Student: What surface of the target does this nanobody cover?

Tutor: The target is a hemerythrin-like domain-containing protein, and the binder lies along a helical face where a cluster of acidic and basic side chains adjoins a small hydrophobic patch.

Student: Here is the target: MELKNYMEQHDRIREELVILKTLCKNRDLEQTASEIALHINSLAGKLKIHLSSEDQYLYPAFLRSGDSKLVSQAEEYQREMGNLLSMFTEFKEKYNTKIKILSEKESFFGEAEKIMRSIDMRMQKEESGLYRLVR

And here is the starting nanobody: EVQLVESGGGQVETGGSLRLSCQASGSISSLKFMAWFRQRPGKEREFVATIFISDDSTTYGSSVKGRFTISRDNAKSTVYLQMNSLKPEDTAVYYCYADRRYSESWGQGTQVTVSS

This is the structural model for those sequences.
């Protein structure tokens, strides 16, 4: 099983996270909200592709591997993935347009930091753990 | 940590061109992507362009797409930003960025000024 595509998908997601983190340093959301929303939507597309790929191909292959350790870890990762997807979906729906971001200015920066950190931590966990099991 | 040094900034008239360089310490083959950001007067940094080291695929900010081109030279450990059809709105400090998965580096910036 070749993990190159999943690692490259992580790199594309990390690119969006750098862009968003940089935009979020500007406290004046009137200036940045349009571009932030654009990149939230771009991140959502990249996350959807990545998570669908893992859910449709990678995790089922682990579940059918016959290796009880791989099966157990894949099931744990699938449960955790569902939680992350839920958190991100709520974030995207709340903040994916300029108007929405400006309507919730007080909560935006804290919630944005939390979701971006959760995505980073998940990618790190996959790269240091689950992906190493199939190398 | 990778050290990044930008060069090639300066003053140019509207419609002109400049080429920025960003030299990295050591080989760039271990990096995942390099990018350019810029900080326009009175604003925070914004995305300009990215190049992925594995396959040379590129991404551009909407305000520069079609005018700017990011490229690299592995032998020189250098990434370039060719800026054509420059506008006064492109006046900014341009920063080089490098990502080595969970380790990021920024250059100190180079000033680009586009005059009317």

How should I read the comparisons?

Tutor: Every structure, and every gain, loss or neutral effect, is a computational estimate rather than a measurement. Each candidate is compared with the working design, the best so far. Numbering runs sequentially along each chain, without an antibody scheme.

Student: What happens with F52S, in the binder's CDR2?

Tutor: It is predicted to impair binding. Phe52 rests against the target's Asp11, Arg12 and Glu15, whereas serine only grazes the latter two. The binder's Thr50 picks up target Ile19 but loses its hydrogen bond and packing with Glu15, and binder Phe37 leaves target Val18. The ring seems to help seat other residues too, and it stays.

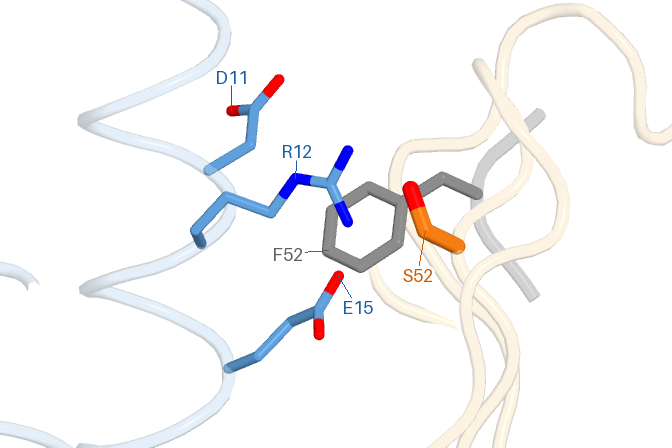
F52S beside target Asp11, Arg12 and Glu15, with the old side chain gray, the new one orange and target residues blue. In every panel, a dashed line is a polar contact in that particular model; the discussion ignores those that don't recur across predictions.

Student: And T50V, also in CDR2?

Tutor: That is a large predicted loss. Thr50 packs against the target's Glu15 and hydrogen-bonds to it; with valine, no reliable bound arrangement emerges. Valine has nearly the same shape but no hydroxyl, so the hydrogen bond is probably what matters.

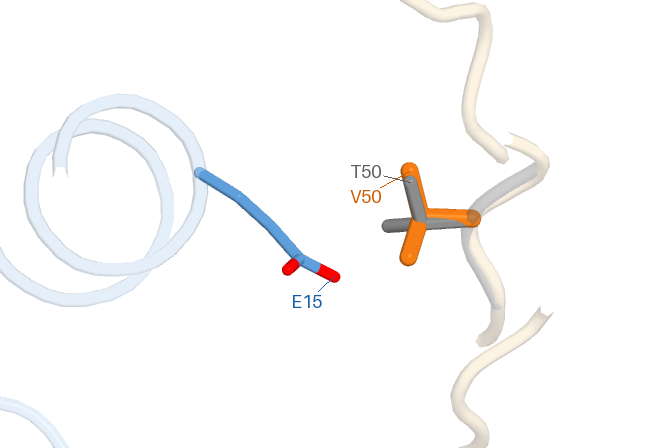
T50V laid onto the earlier design's pose, with target Glu15.

Student: What does F52D do?

Tutor: It is computed to be strongly unfavorable, and the binder's placement becomes uncertain. Aspartate might in principle pair with the target's Arg12, but it gives up the ring's broad surface and would put a negative charge near Asp11 and Glu15.

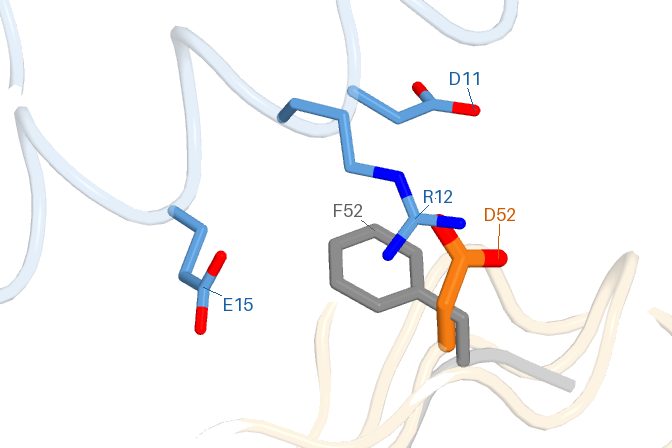
F52D overlaid on the earlier pose, with target Asp11, Arg12 and Glu15.

Student: How does D55E fare?

Tutor: This swap is predicted to impair binding severely. Asp55 in CDR2 forms a salt bridge with the target's Arg12, while the glutamate candidate has no dependable pose. The charge is the same, which suggests that one extra methylene spoils the geometry.

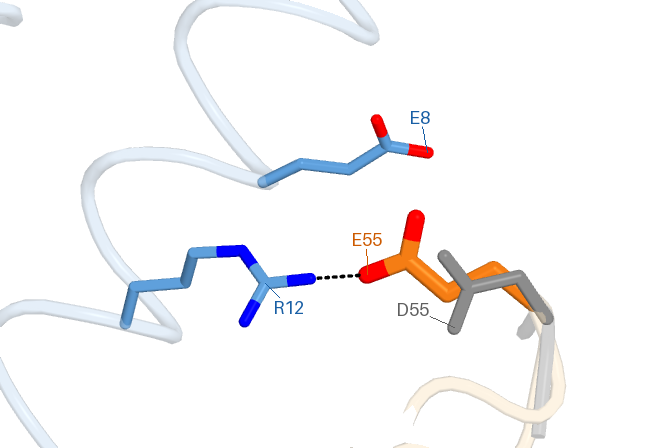
D55E with target Glu8 and Arg12.

Student: What about T59M?

Tutor: It brings a large predicted loss. Thr59 in CDR2 only brushes the target's Glu15, and with methionine the complex is poorly defined. So light a contact explains little, though a longer side chain may not fit there.

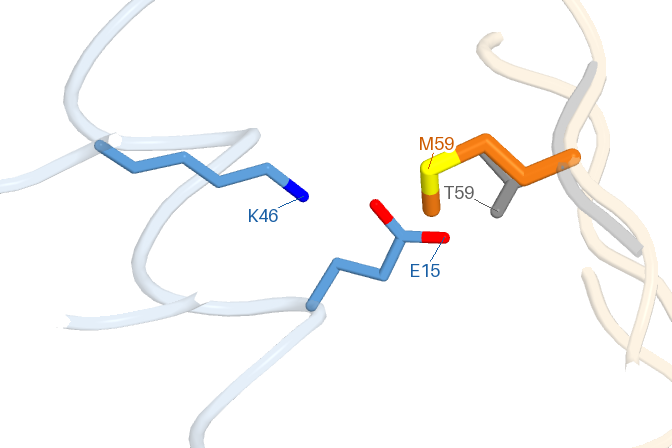
T59M placed on the earlier pose, with target Glu15 and Lys46.

Student: How does F52N compare with the working design?

Tutor: It is computed to be highly unfavorable. The ring's packing on target Asp11, Arg12 and Glu15 gives way to an uncertain pose. Asparagine is neutral, so charge alone cannot explain the trouble at this position; lost nonpolar surface is a likelier common cause.

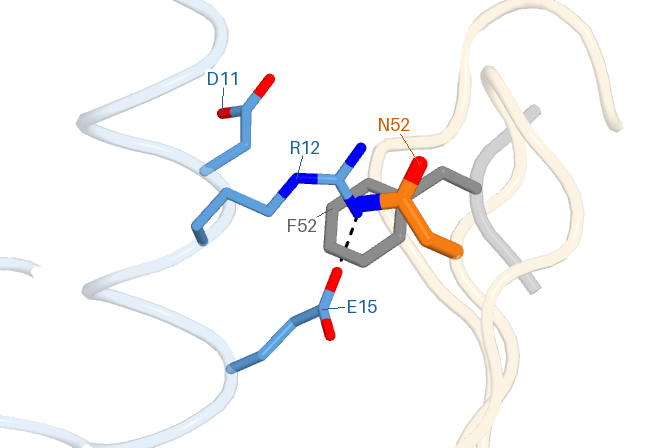
F52N with target Asp11, Arg12 and Glu15.

Student: What comes of F33I, in CDR1?

Tutor: Binding is predicted to be greatly impaired. Phe33 lies against the target's Arg14 and Glu15, and the isoleucine candidate cannot be placed with confidence. A branched hydrophobe apparently cannot replace a flat ring against those long side chains.

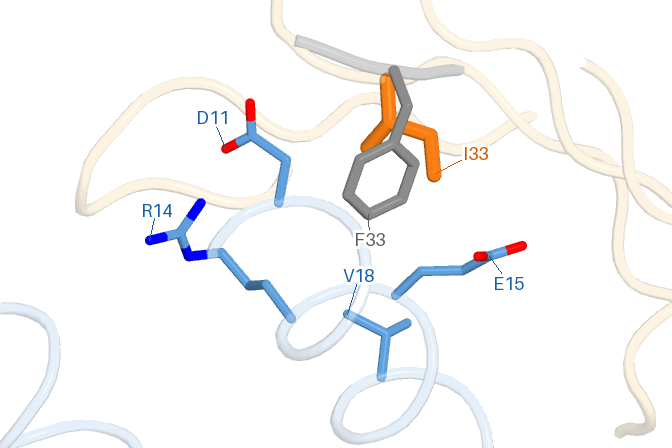
F33I superimposed on the earlier pose, with target Asp11, Arg14, Glu15 and Val18.

Student: And F52Y?

Tutor: The predicted loss is large. Tyrosine retains the ring that covers target Asp11, Arg12 and Glu15, yet no convincing complex results. Perhaps its hydroxyl has no room, or would be buried without a suitable partner.

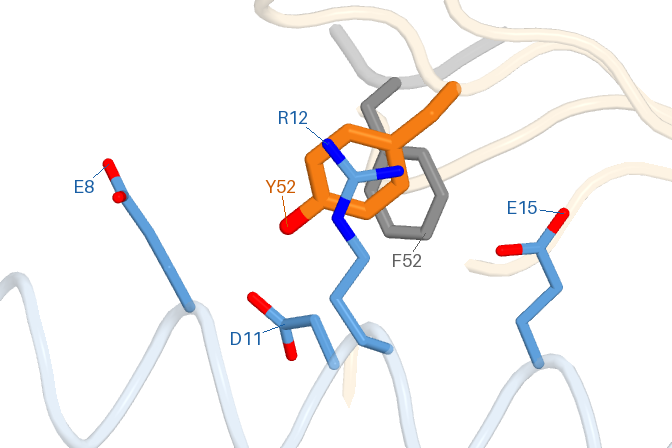
F52Y with target Glu8, Asp11, Arg12 and Glu15.

Student: What is the prediction for T59L?

Tutor: It is computed to be very unfavorable. Threonine's faint contact with target Glu15 is replaced by no clear binding mode. Leucine and methionine are both larger and lack a hydroxyl, so either size or polarity could be responsible.

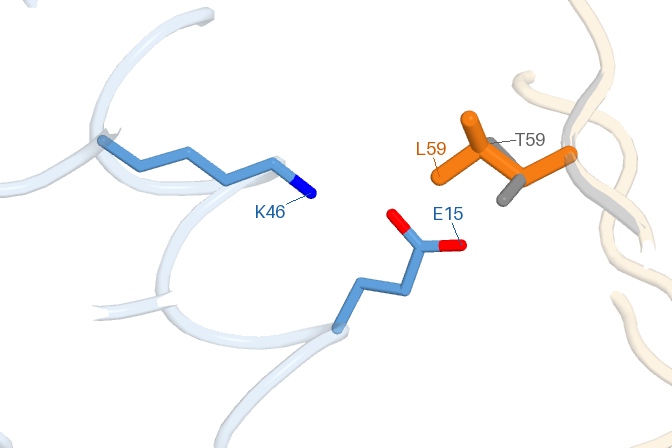
T59L laid onto the earlier pose, with target Glu15 and Lys46.

Student: In CDR3, what does R101I do?

Tutor: It is predicted to impair binding sharply. Arg101 packs against the target's Met7 and forms a salt bridge with Asp11, although it also sits near the positive Arg14. Isoleucine would remove that repulsion, but leaves the pose unresolved. The salt bridge and long reach probably outweigh the cost of the like charge.

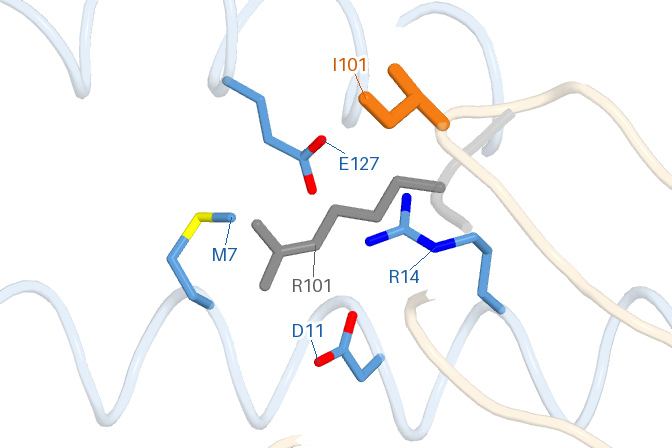
R101I with target Met7, Asp11, Arg14 and Glu127.

Student: How about F33Q?

Tutor: That swap gives a large predicted loss. Glutamine could offer hydrogen bonds to target Arg14 and Glu15, where the ring packs, but no trustworthy pose appears. Together with isoleucine, this points to a need for the aromatic face. The starting sequence is still the working design.

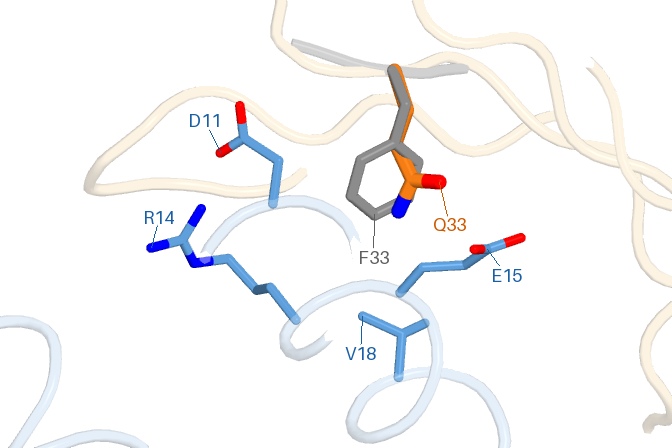
F33Q overlaid on the earlier pose, with target Asp11, Arg14, Glu15 and Val18.

Student: What happens with D56G, in CDR2?

Tutor: It is predicted to improve binding, and it enters the working design. Neither aspartate nor glycine makes a lasting contact with the target, so contacts do not explain this. Glycine may let the loop turn more comfortably, or removing a charge next to the binder's Asp55 may help.

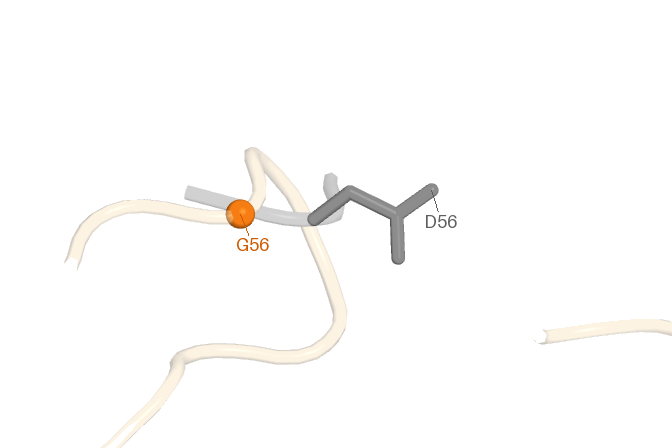
D56G, with no target residue close enough to be drawn.

Student: And D99N, in CDR3?

Tutor: This is a predicted gain, carried forward alongside D56G. Both side chains merely skim the target's Arg14, and binder Phe37 loses its packing on target Val18. The contacts offer no clear reason; a neutral amide might be easier to shield from water than a carboxylate.

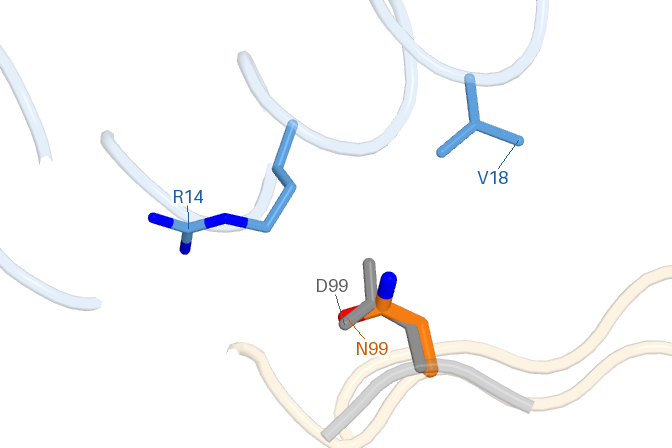
D99N with target Arg14 and Val18.

Student: What does F52M do on that background?

Tutor: Predicted binding is essentially unchanged. Methionine covers the same target residues as phenylalanine: Asp11, Arg12 and Glu15. A sizable nonpolar side chain therefore seems sufficient, even without a ring. With no clear advantage to the swap, the working design keeps Phe52.

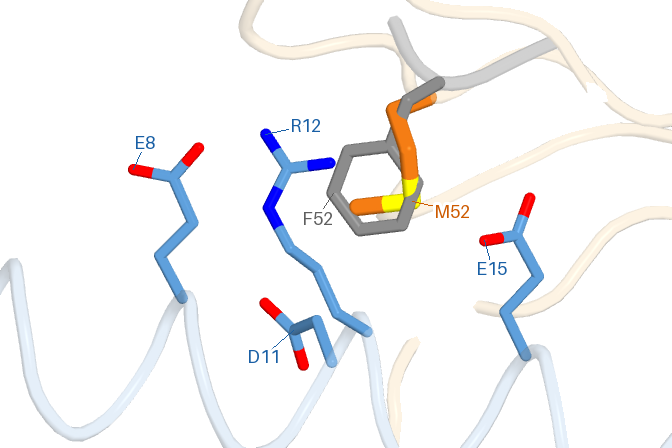
F52M with target Glu8, Asp11, Arg12 and Glu15.

Student: How does S57D, in CDR2, turn out?

Tutor: It is computed to be favorable and joins the working design. Ser57 hydrogen-bonds to the target's Arg12, whereas aspartate makes only glancing contact, and binder Glu44 no longer packs against target Lys25. Those losses do not account for a gain. Longer-range attraction to Arg12 is plausible, but no new salt bridge appears.

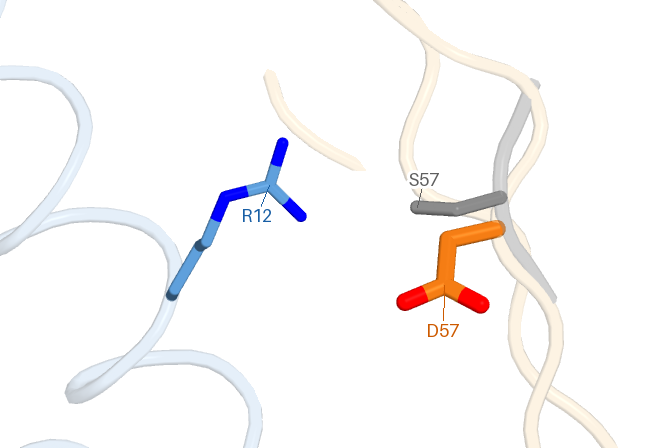
S57D with target Arg12.

Student: What about F33R?

Tutor: It is predicted to impair binding heavily. In the working design, Phe33 lies on the target's Arg14, Glu15 and Val18; with arginine, the binder has no well-defined position. Losing the ring is again the likely cause, possibly compounded by repulsion from Arg14.

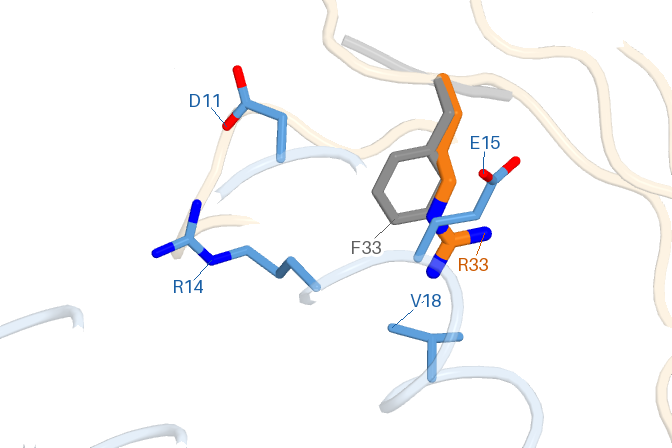
F33R placed on the earlier pose, with target Asp11, Arg14, Glu15 and Val18.

Student: And F52R?

Tutor: The result is a large predicted loss. Phe52 now packs on target Glu8, Asp11 and Arg12. Arginine forms a salt bridge with Glu15 but presses against the like-charged Arg12. Although binder Arg101 gains packing on target Arg14, binder Phe33 loses it. The binder also gives up Thr50's packing on target Glu15 and Ser54's hydrogen bond to target Glu8. One new salt bridge apparently cannot pay for all that.

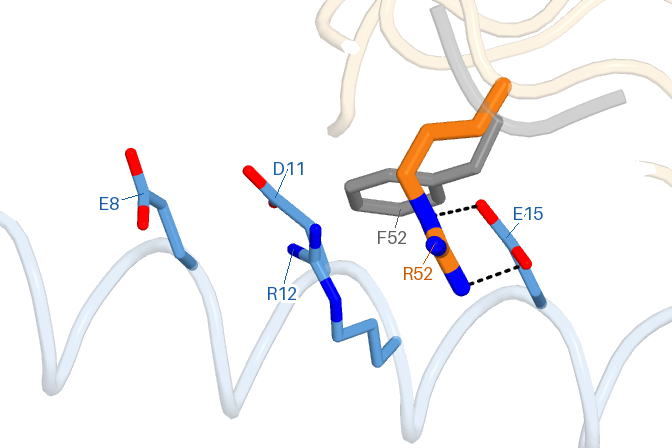
F52R with target Glu8, Asp11, Arg12 and Glu15.

Student: What does Y97H do in CDR3?

Tutor: It is computed to be unfavorable, so Tyr97 stays. Tyrosine rests on the target's Val18, which histidine hardly reaches. Binder Phe37 regains contact with Val18, but that seems not to compensate for a smaller, more polar ring at this hydrophobic spot.

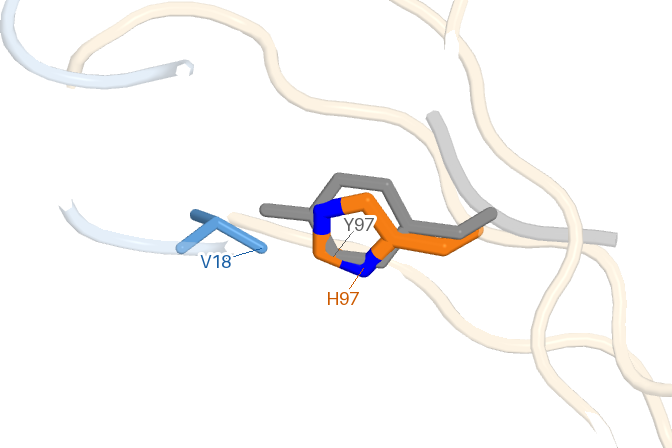
Y97H with target Val18.

Student: Which design comes out best overall?

Tutor: The one carrying D56G, D99N and S57D, which is predicted to improve binding greatly over the start and has a confidently modelled interface. Its sequence is: EVQLVESGGGQVETGGSLRLSCQASGSISSLKFMAWFRQRPGKEREFVATIFISDGDTTYGSSVKGRFTISRDNAKSTVYLQMNSLKPEDTAVYYCYANRRYSESWGQGTQVTVSS

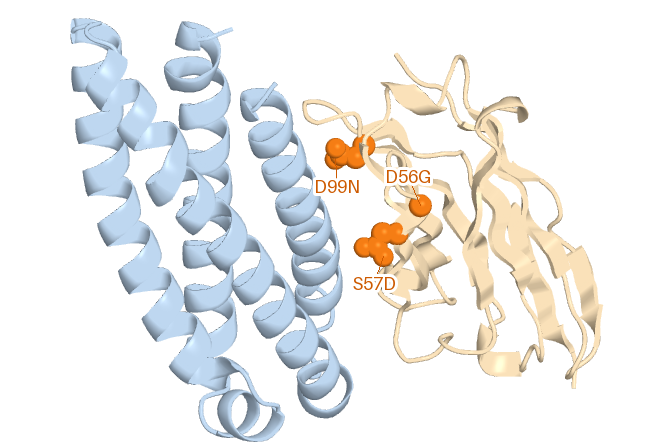
The whole final complex, with the target pale blue, the binder pale orange and side chains that differ from the start as orange spheres.

Student: So what does this target want from a binder?

Tutor: The predictions favor nonpolar surfaces laid across the target's charged side chains. That means phenylalanine at binder position 33, over target Arg14, Glu15 and Val18, and phenylalanine or methionine at 52, over Asp11 and Arg12. Tyrosine is preferred to histidine at 97, against target Val18.

They also favor precisely placed polar partners: the binder's Thr50 hydroxyl for target Glu15, its short acidic Asp55 for target Arg12, and its Arg101 for target Asp11. Binder position 59, which ends up against target Ile19, does better with threonine than with longer hydrophobes. The binder's framework Phe37, Phe47 and Ser62 meet target Thr22, Ile19 and Glu35, respectively, though no swap tests them.

The predicted gains lie at the margins of the interface, with binder Gly56, Asp57 and Asn99. In the center, the predictions argue against small, polar or charged replacements for the two phenylalanines, and against assuming that conservative swaps such as T50V, D55E or F52Y are harmless.